User: The target is the PAS domain S-box protein from Flavobacterium cellulosilyticum.

Target sequence, possibly a single domain: MFFKMSFDILSVAKDNYFIKINPAFTRTLGYDEKDIKKIKFMELIHPNDLEYAKEVLEKHCQGIPIVIFRARFLYKDKSCSWIEWSSNIDKKLGIFYSVGRDVSDIVQYEIERNSHK

Starting minibinder: SEAEELEFEEFSLEVQLKLLQLKLERLQEEAKKNGGAVAAQIKEVRRQIKEVKRKLREVRRKRAQ

Computed backbone of the complex, before any changes:
């Protein structure tokens, strides 16, 4: 399976901080590498999704891979989008490797479909 | 620029390789419990790792020029 740079949001994180991101991350969320290294991962998550995110992160740190984690992420301009992440941890190094996708259009379609029952 | 594109291609391949290696580790642990039930998955993941490693070597070679 190959990830395409132009669409996939890629990140590497340790100790609740991002270590490295790709251009798709910057285009989607508005943070460059200088900015993102100063921000804890949980600070990017919409307040209403924080409790869910903490539960998922707890399991992930115990070694349970994240197959799908969908939550609202705050842009640098404080607007938000639904981002869906898959992630795995290298337990020896404590490093998270993550692939994300903006799924806001999919979420909007799901809302519209359910309202036409 | 071409140099920036190669840098980001290398990063993308490094992430992909690590995710495949972690997947292989989990499949190998599963195989210890269930014998060969995941053998086809292990074979495919190993093939993907080999291909990603090949691409990564090529990108690194280009960057070293």
């Amino acid at each position: 399976m190959f990830f395409k740079m132009s669409f996939d949001i890629l990140s590497v994180a340790k100790d609740n901080y991002f270590i490295k991101i790709n251009p798709a991350f910057t285009r989607t969320l508005g943070y460059d590498e200088k900015d993102i290294k100063k921000i804890k991962f949980m600070e990017l998550i919409h307040p209403n999704d924080l409790e869910y995110a903490k539960e998922v992160l707890e399991k992930h740190c115990q070694g349970i891979p994240i197959v799908i984690f969908r939550a609202r992420f705050l842009y640098k301009d404080k607007s938000c989008s639904w981002i869906e992440w898959s992630s795995n941890i290298d337990k020896k190094l404590g490093i998270f490797y993550s692939v994300g996708r903006d799924v806001s259009d999919i979420v909007q379609y799901e809302i519209e479909r359910n309202s036409h029952k | 620029s071409e140099a920036e594109e190669l840098e980001f291609e290398e990063f993308s391949l490094e992430v992909q390789l690590k995710l495949l290696q972690l997947k292989l580790e989990r499949l190998q642990e599963e195989a210890k419990k269930n014998g060969g039930a995941v053998a086809a998955q292990i074979k495919e993941v190993r093939r993907q790792i080999k291909e990603v490693k090949r691409k990564l070597r090529e990108v690194r070679r280009k960057r070293a020029q």

Every structure and binding outcome here is computed, and none is measured.

Is a mutant with lysine in place of the binder's Glu9 and leucine in place of Lys55 likely to be stickier toward the target?

Advisor: No, predicted binding is about unchanged. Position 9, on the first helix, has no stable target contact with either charge. On the second helix, Leu55 reaches the target's Phe2 where lysine had no partner, but the mutant is no better for it. The starting design remains the template, the best design so far, on which each mutant is built.

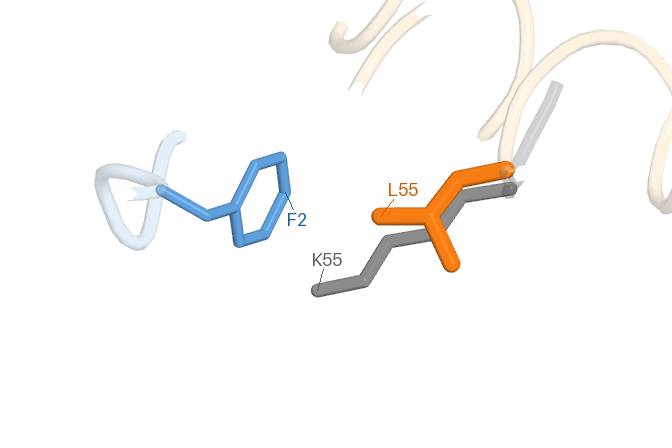
Leucine in place of Lys55 near the target's Phe2, with the old side chain gray, the new one orange and target residues blue. Here and below, any dashes link polar atoms that lie close in one sampled model; only those that persist from model to model count as bonds in the text.

User: In what direction, if any, would tryptophan in place of Phe11 and tyrosine in place of Arg26 move binding?

Advisor: Sharply downward, by prediction. In the template, Phe11 nestles among the target's Leu10, Val12, Lys20, Ile21 and Asn22, while Arg26 rests on its Pro65. The mutant cannot be placed reliably on the target. Tryptophan may be too bulky for the phenylalanine site, though this pair alone cannot assign the blame.

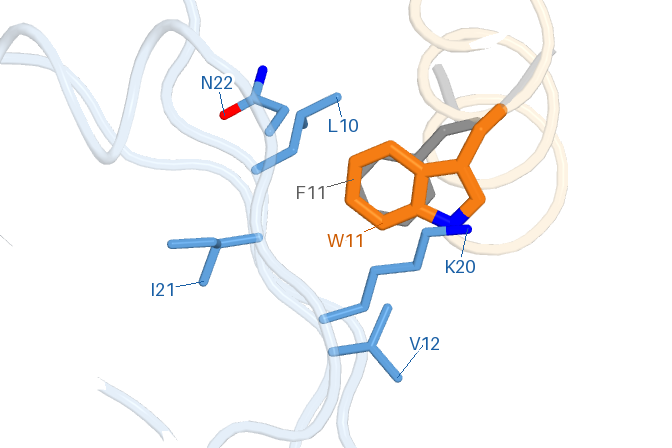
Tryptophan in place of Phe11, with the target's Leu10, Val12, Lys20, Ile21 and Asn22.

User: Say we put glutamine in place of Lys23. Gain, loss, or no real change in binding?

Advisor: No real change is predicted. Lys23 has no lasting contact, and glutamine only grazes the target's Asn88, apparently too lightly to matter. The template stays.

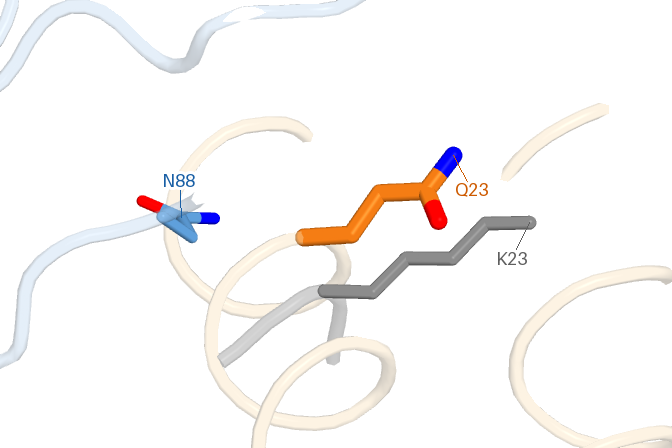
Glutamine in place of Lys23, beside the target's Asn88.

User: Is the mutant with leucine in place of both Glu9 and Lys18 predicted to strengthen or weaken binding?

Advisor: Predicted to weaken it. Lys18 lies against the target's Asp90 and Tyr97 and forms a salt bridge with the aspartate, which leucine cannot do. Since Glu9 has no firm contact, that is a plausible cause, but the replacements come together and the mutant's placement is uncertain.

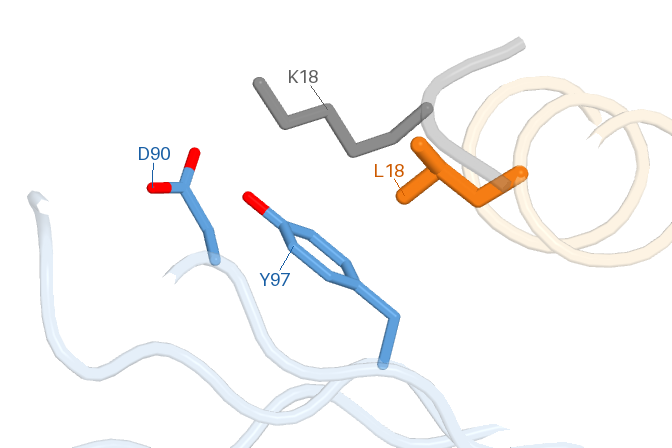
Leucine in place of Lys18, with the target's Asp90 and Tyr97.

User: Is tryptophan in place of Phe11, on its own, likely to make the binder stickier?

Advisor: No, it is predicted to be far less sticky. The fit of Phe11 against the target's strands gives way to no dependable arrangement, this time with Arg26 intact. Tryptophan is therefore enough to do the damage, probably because its larger double ring does not fit the site.

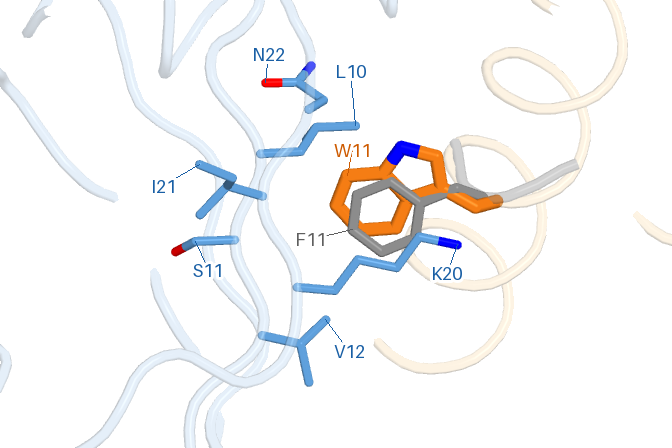
Tryptophan alone in place of Phe11, with the target's Leu10 to Val12 and Lys20 to Asn22.

User: In what direction, if any, would asparagine in place of Phe8 and glutamine in place of Ser12 move binding?

Advisor: Upward, in the predictions, and this mutant becomes the template. Asn8 touches the target's Pro23 as phenylalanine did. Where Ser12 met the target's Met5, the longer Gln12 meets its Leu10, and the binder shifts. The new seating may suit the surface better, but neither replacement can be credited separately.

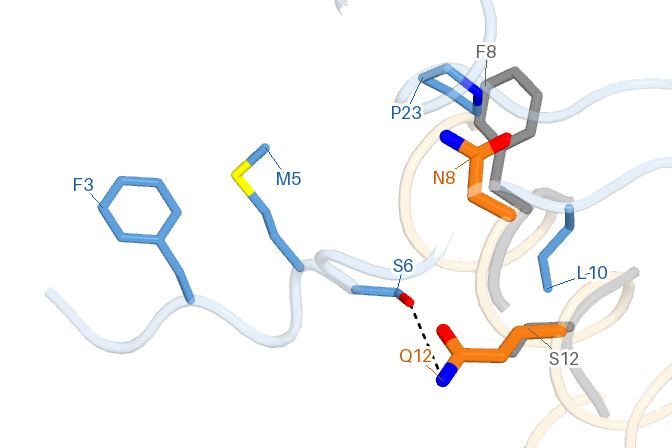
Asparagine in place of Phe8 and glutamine in place of Ser12, with target residues including Met5, Leu10 and Pro23.

User: Say we engineer in arginine in place of Leu19 and tyrosine in place of Arg26. Gain, loss, or no real change?

Advisor: A predicted gain, and both are carried forward. Leu19 touched the target's Asn88 and Tyr97. Arg19 extends that contact to Ser86 and Val99, and hydrogen bonds to Ser86, Asn88 and the backbone of Tyr97. A long carbon stem with a hydrogen-donating tip seems well matched to these partly greasy, partly polar strands.

Tyr26 keeps the contact with the target's Pro65 and adds Gly63. Elsewhere, the binder's Leu22 gains the target's Tyr97, while Lys18 loses its contact and salt bridge with Asp90, so that bridge appears dispensable here. The gain cannot be assigned to either replacement alone.

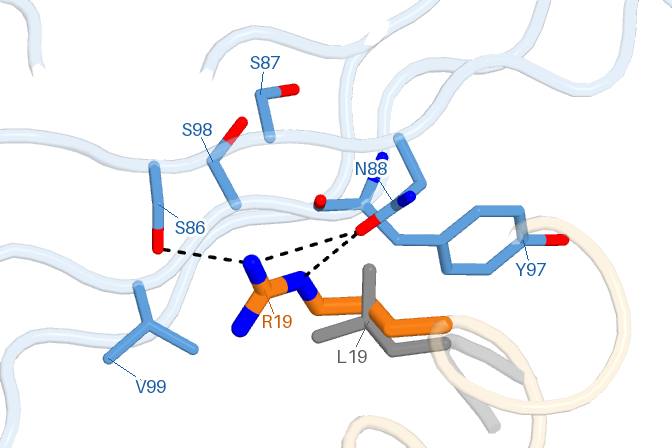
Arginine in place of Leu19, with the target's Ser86 to Asn88 and Tyr97 to Val99.

User: Are isoleucine in place of Arg19 and glutamine in place of Leu22 predicted to strengthen or weaken binding?

Advisor: Predicted to weaken it greatly. Ile19 touches the target's Ser86, Ser87, Ser98 and Val99 but lacks arginine's hydrogen bonds. Gln22 bonds to the target's Asn88 and meets Pro65, giving up leucine's contacts with Ile89, Asp90 and Tyr97. The binder's Val15 and Lys18 pick up contacts, while Asn8 leaves the target's Pro23. Losing polar bonds at 19, greasy packing at 22, or both could explain the drop.

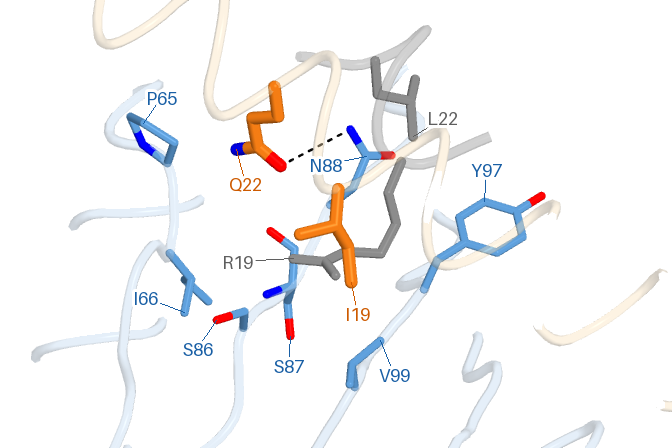
Isoleucine in place of Arg19 and glutamine in place of Leu22, with target residues including Pro65, Ser86, Asn88 and Tyr97.

User: Is glutamate in place of Arg19 likely to make the binder stickier?

Advisor: No, it is expected to be less sticky. Glutamate hydrogen bonds to the target's Ser86 and the backbone of Ser87, but loses arginine's bond to Asn88 and its hold on Tyr97, and the binder sits differently. Being charged and able to hydrogen bond is apparently not enough.

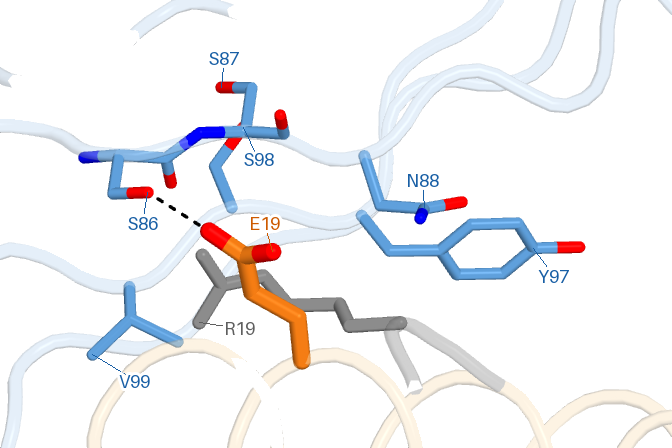
Glutamate in place of Arg19, with the target's Ser86 to Asn88 and Tyr97 to Val99.

User: Which way, if any, would asparagine in place of Phe11 and proline in place of Tyr26 move binding?

Advisor: Steeply downward, as modelled, with no trustworthy placement on the target. Small, polar asparagine is unlikely to cover the target's Leu10 and Val12 as Phe11 does. Proline removes the aromatic ring lying on the target's Gly63 and Pro65 and may also distort the helix. Either could be responsible.

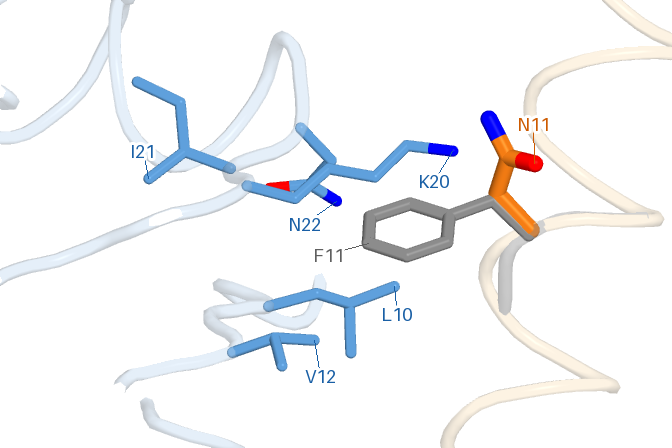
Asparagine in place of Phe11, laid onto the template's pose, with the target's Leu10, Val12 and Lys20 to Asn22.

User: Say we put tryptophan in place of Arg19. Gain, loss, or no real change?

Advisor: A computed loss. Tryptophan covers the same four target residues as arginine, adds Phe3 and has a backbone hydrogen bond to Asn88, but arginine's side-chain bonds are gone. The binder's Gln12 now bonds to the backbone of the target's Met5, and the target's Leu10 trades contact with the binder's Phe11 for Val15. The extra bulk apparently cannot make up for the polar tip.

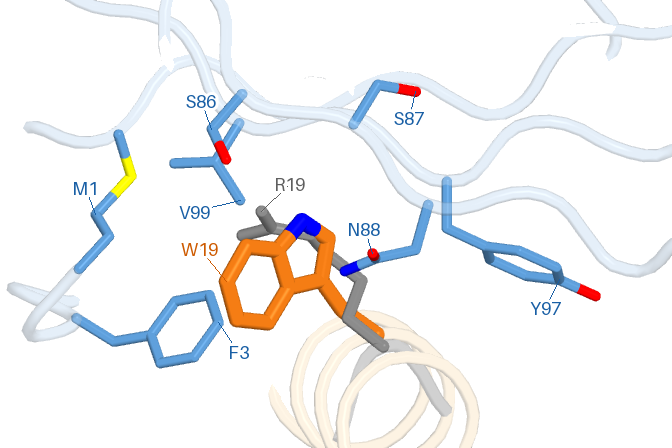
Tryptophan in place of Arg19, with target residues including Phe3, Ser86, Asn88, Tyr97 and Val99.

User: Is glutamine in place of Lys23, on the present template, predicted to strengthen or weaken binding?

Advisor: Predicted to strengthen it, making this the new template. Lys23 only brushes the target's Asn88, whereas glutamine hydrogen bonds to it, although Arg19 loses its bond to the target's Ser86. The same replacement is neutral in the starting design, so the intervening changes have probably brought position 23 within bonding reach.

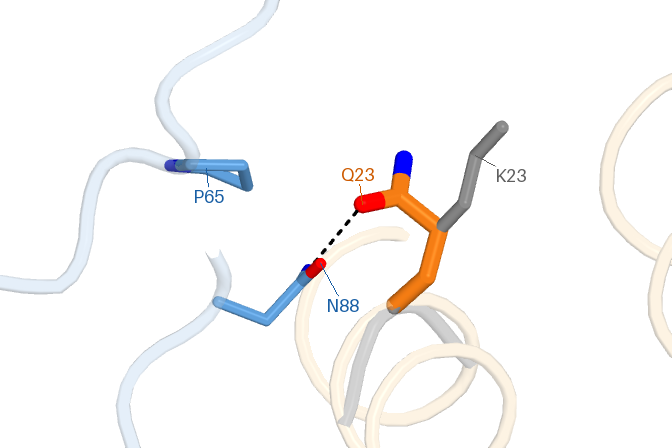
Glutamine in place of Lys23, with the target's Pro65 and Asn88.

User: Is valine in place of Asn8 likely to make the binder stickier?

Advisor: No, it is predicted to be much less sticky. Both side chains rest on the target's Pro23, so the contacts do not explain the drop.

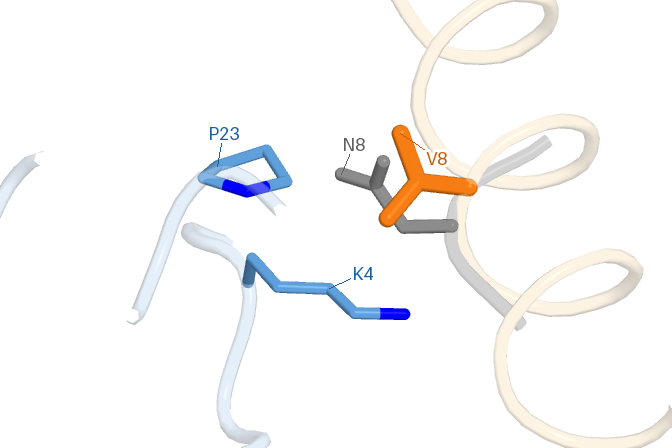
Valine in place of Asn8, with the target's Lys4 and Pro23.

User: In what direction, if any, would tyrosine in place of both Phe11 and Lys18 move binding?

Advisor: Far downward, by prediction. In the template, Phe11 fills its site by the target's Leu10 and Val12, and Lys18 leans on the target's Tyr97. The mutant has no reliable placement. Given the tryptophan result, position 11 may lack room even for a hydroxyl, but Tyr18 could also be at fault.

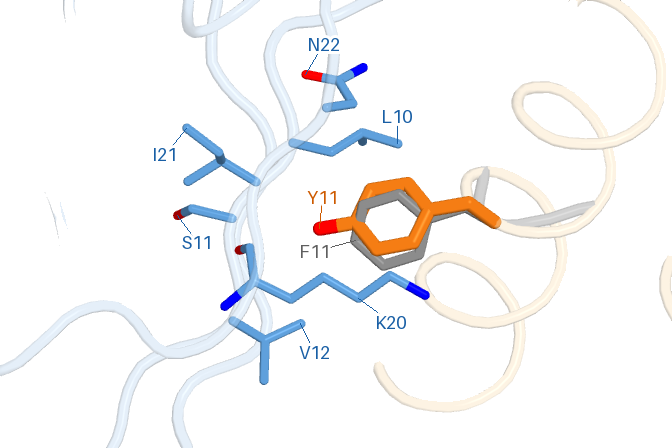
Tyrosine in place of Phe11, laid onto the template's pose, with the target's Leu10 to Val12 and Lys20 to Asn22.

User: Say we put tyrosine in place of Glu5. Gain, loss, or no real change?

Advisor: No real change is expected, and the template stays. Glu5 has no regular partner, while tyrosine lies on the target's Met5 and Phe7, and the binder's Asn8 and Glu9 also reach Phe7. Like the earlier contact with Phe2, extra packing near the start of the target's chain seems to add little.

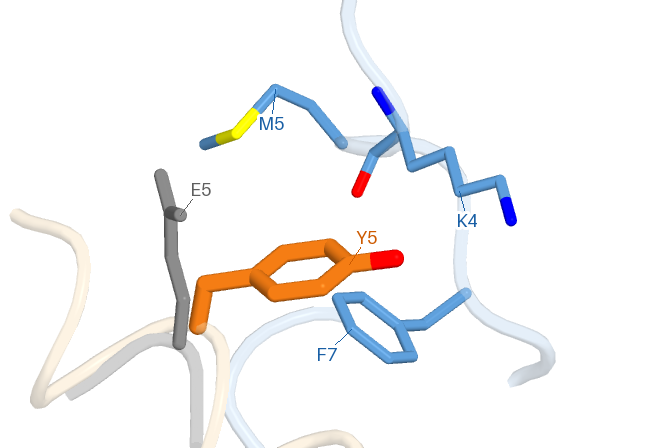
Tyrosine in place of Glu5, with the target's Lys4, Met5 and Phe7.

User: Are methionine in place of Arg19 and phenylalanine in place of Tyr26 predicted to strengthen or weaken binding?

Advisor: Predicted to weaken it severely. Methionine keeps arginine's neighbors and adds the target's Ser87 and Ser98, but loses the hydrogen bond to Asn88. Phe26 sits on the target's Pro65 as tyrosine does. The lost bond is a plausible cause, though tyrosine's missing hydroxyl could contribute.

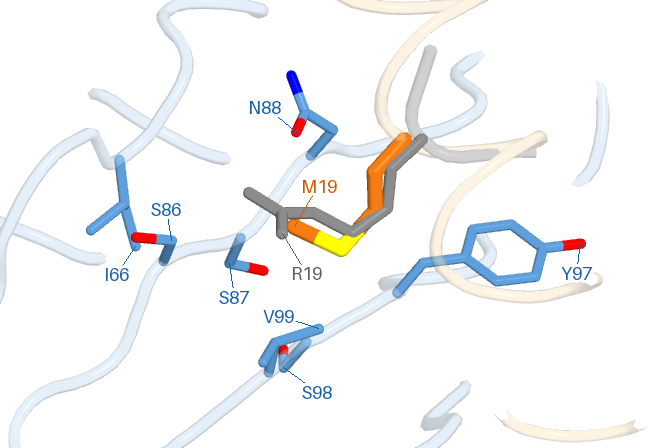
Methionine in place of Arg19, with the target's Ile66, Ser86 to Asn88 and Tyr97 to Val99.

User: Are leucine in place of Arg19 and glycine in place of Gln23 likely to make the binder stickier?

Advisor: No, it is modelled as far less sticky. Both template side chains hydrogen bond to the target's Asn88. Leu19 lies against the target's Ser87, Asn88, Tyr97 and Val99 but bonds to Asn88 only through its backbone, and Gly23 hardly reaches it. Losing both side-chain bonds probably hurts, and glycine may also loosen the helix.

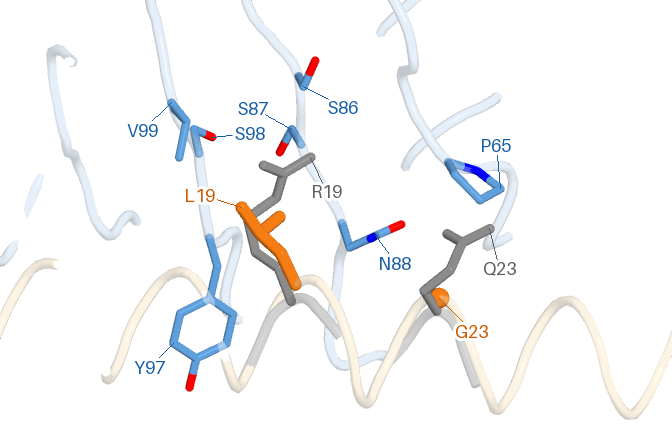
Leucine in place of Arg19 and glycine in place of Gln23, with target residues including Pro65, Asn88, Tyr97 and Val99.

User: Which way, if any, would isoleucine in place of Phe11 move binding?

Advisor: Sharply downward, as computed. Isoleucine keeps none of phenylalanine's contacts and finds no lasting new ones, and the binder sits differently. Greasiness alone seems insufficient, so the site probably needs the flat ring's shape.

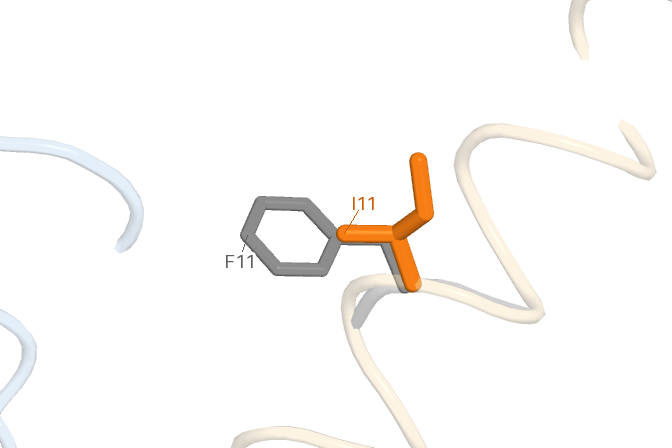
Isoleucine in place of Phe11, with the template laid onto the new pose and no target residue close enough to draw.

User: Which design is best overall, and what does this target want from a binder?

Advisor: The best carries Asn8, Gln12, Arg19, Gln23 and Tyr26. It is predicted to bind far better than the starting design, with a confidently modelled interface.

Its sequence: SEAEELENEEFQLEVQLKRLQLQLEYLQEEAKKNGGAVAAQIKEVRRQIKEVKRKLREVRRKRAQ

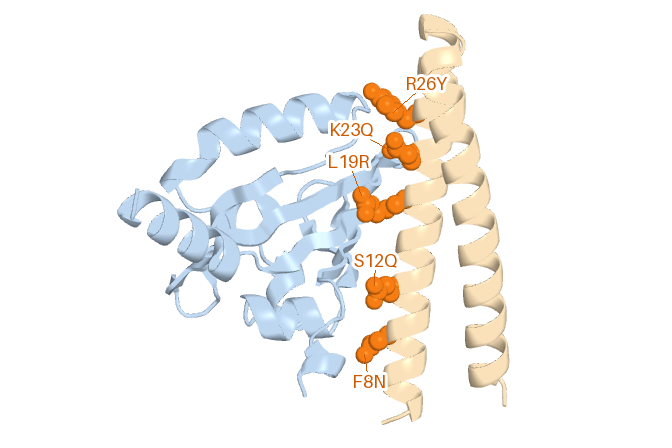
The final complex, with the target pale blue, the binder pale orange and side chains that differ from the start as orange spheres.

The predictions favor an interface carried by the binder's first helix. Position 11 wants phenylalanine, set among the target's Leu10, Val12 and Lys20 to Asn22. Position 19 does best with arginine, lying across the target's Ser86, Tyr97 and Val99 and hydrogen bonding to Asn88, with glutamine at binder position 23 adding a second bond to that residue.

In support, the favored design sets Leu22 against the target's Asn88 to Asp90 and Tyr97, Lys18 on its Tyr97, Asn8 on its Pro23, Gln12 on its Leu10 and Tyr26 on its Pro65, though their separate contributions are less certain. The predictions argue against changing the size or shape of Phe11, trading Arg19 for a greasy or acidic side chain, or putting valine at position 8, and they show little reward for extra packing from positions 5 or 55.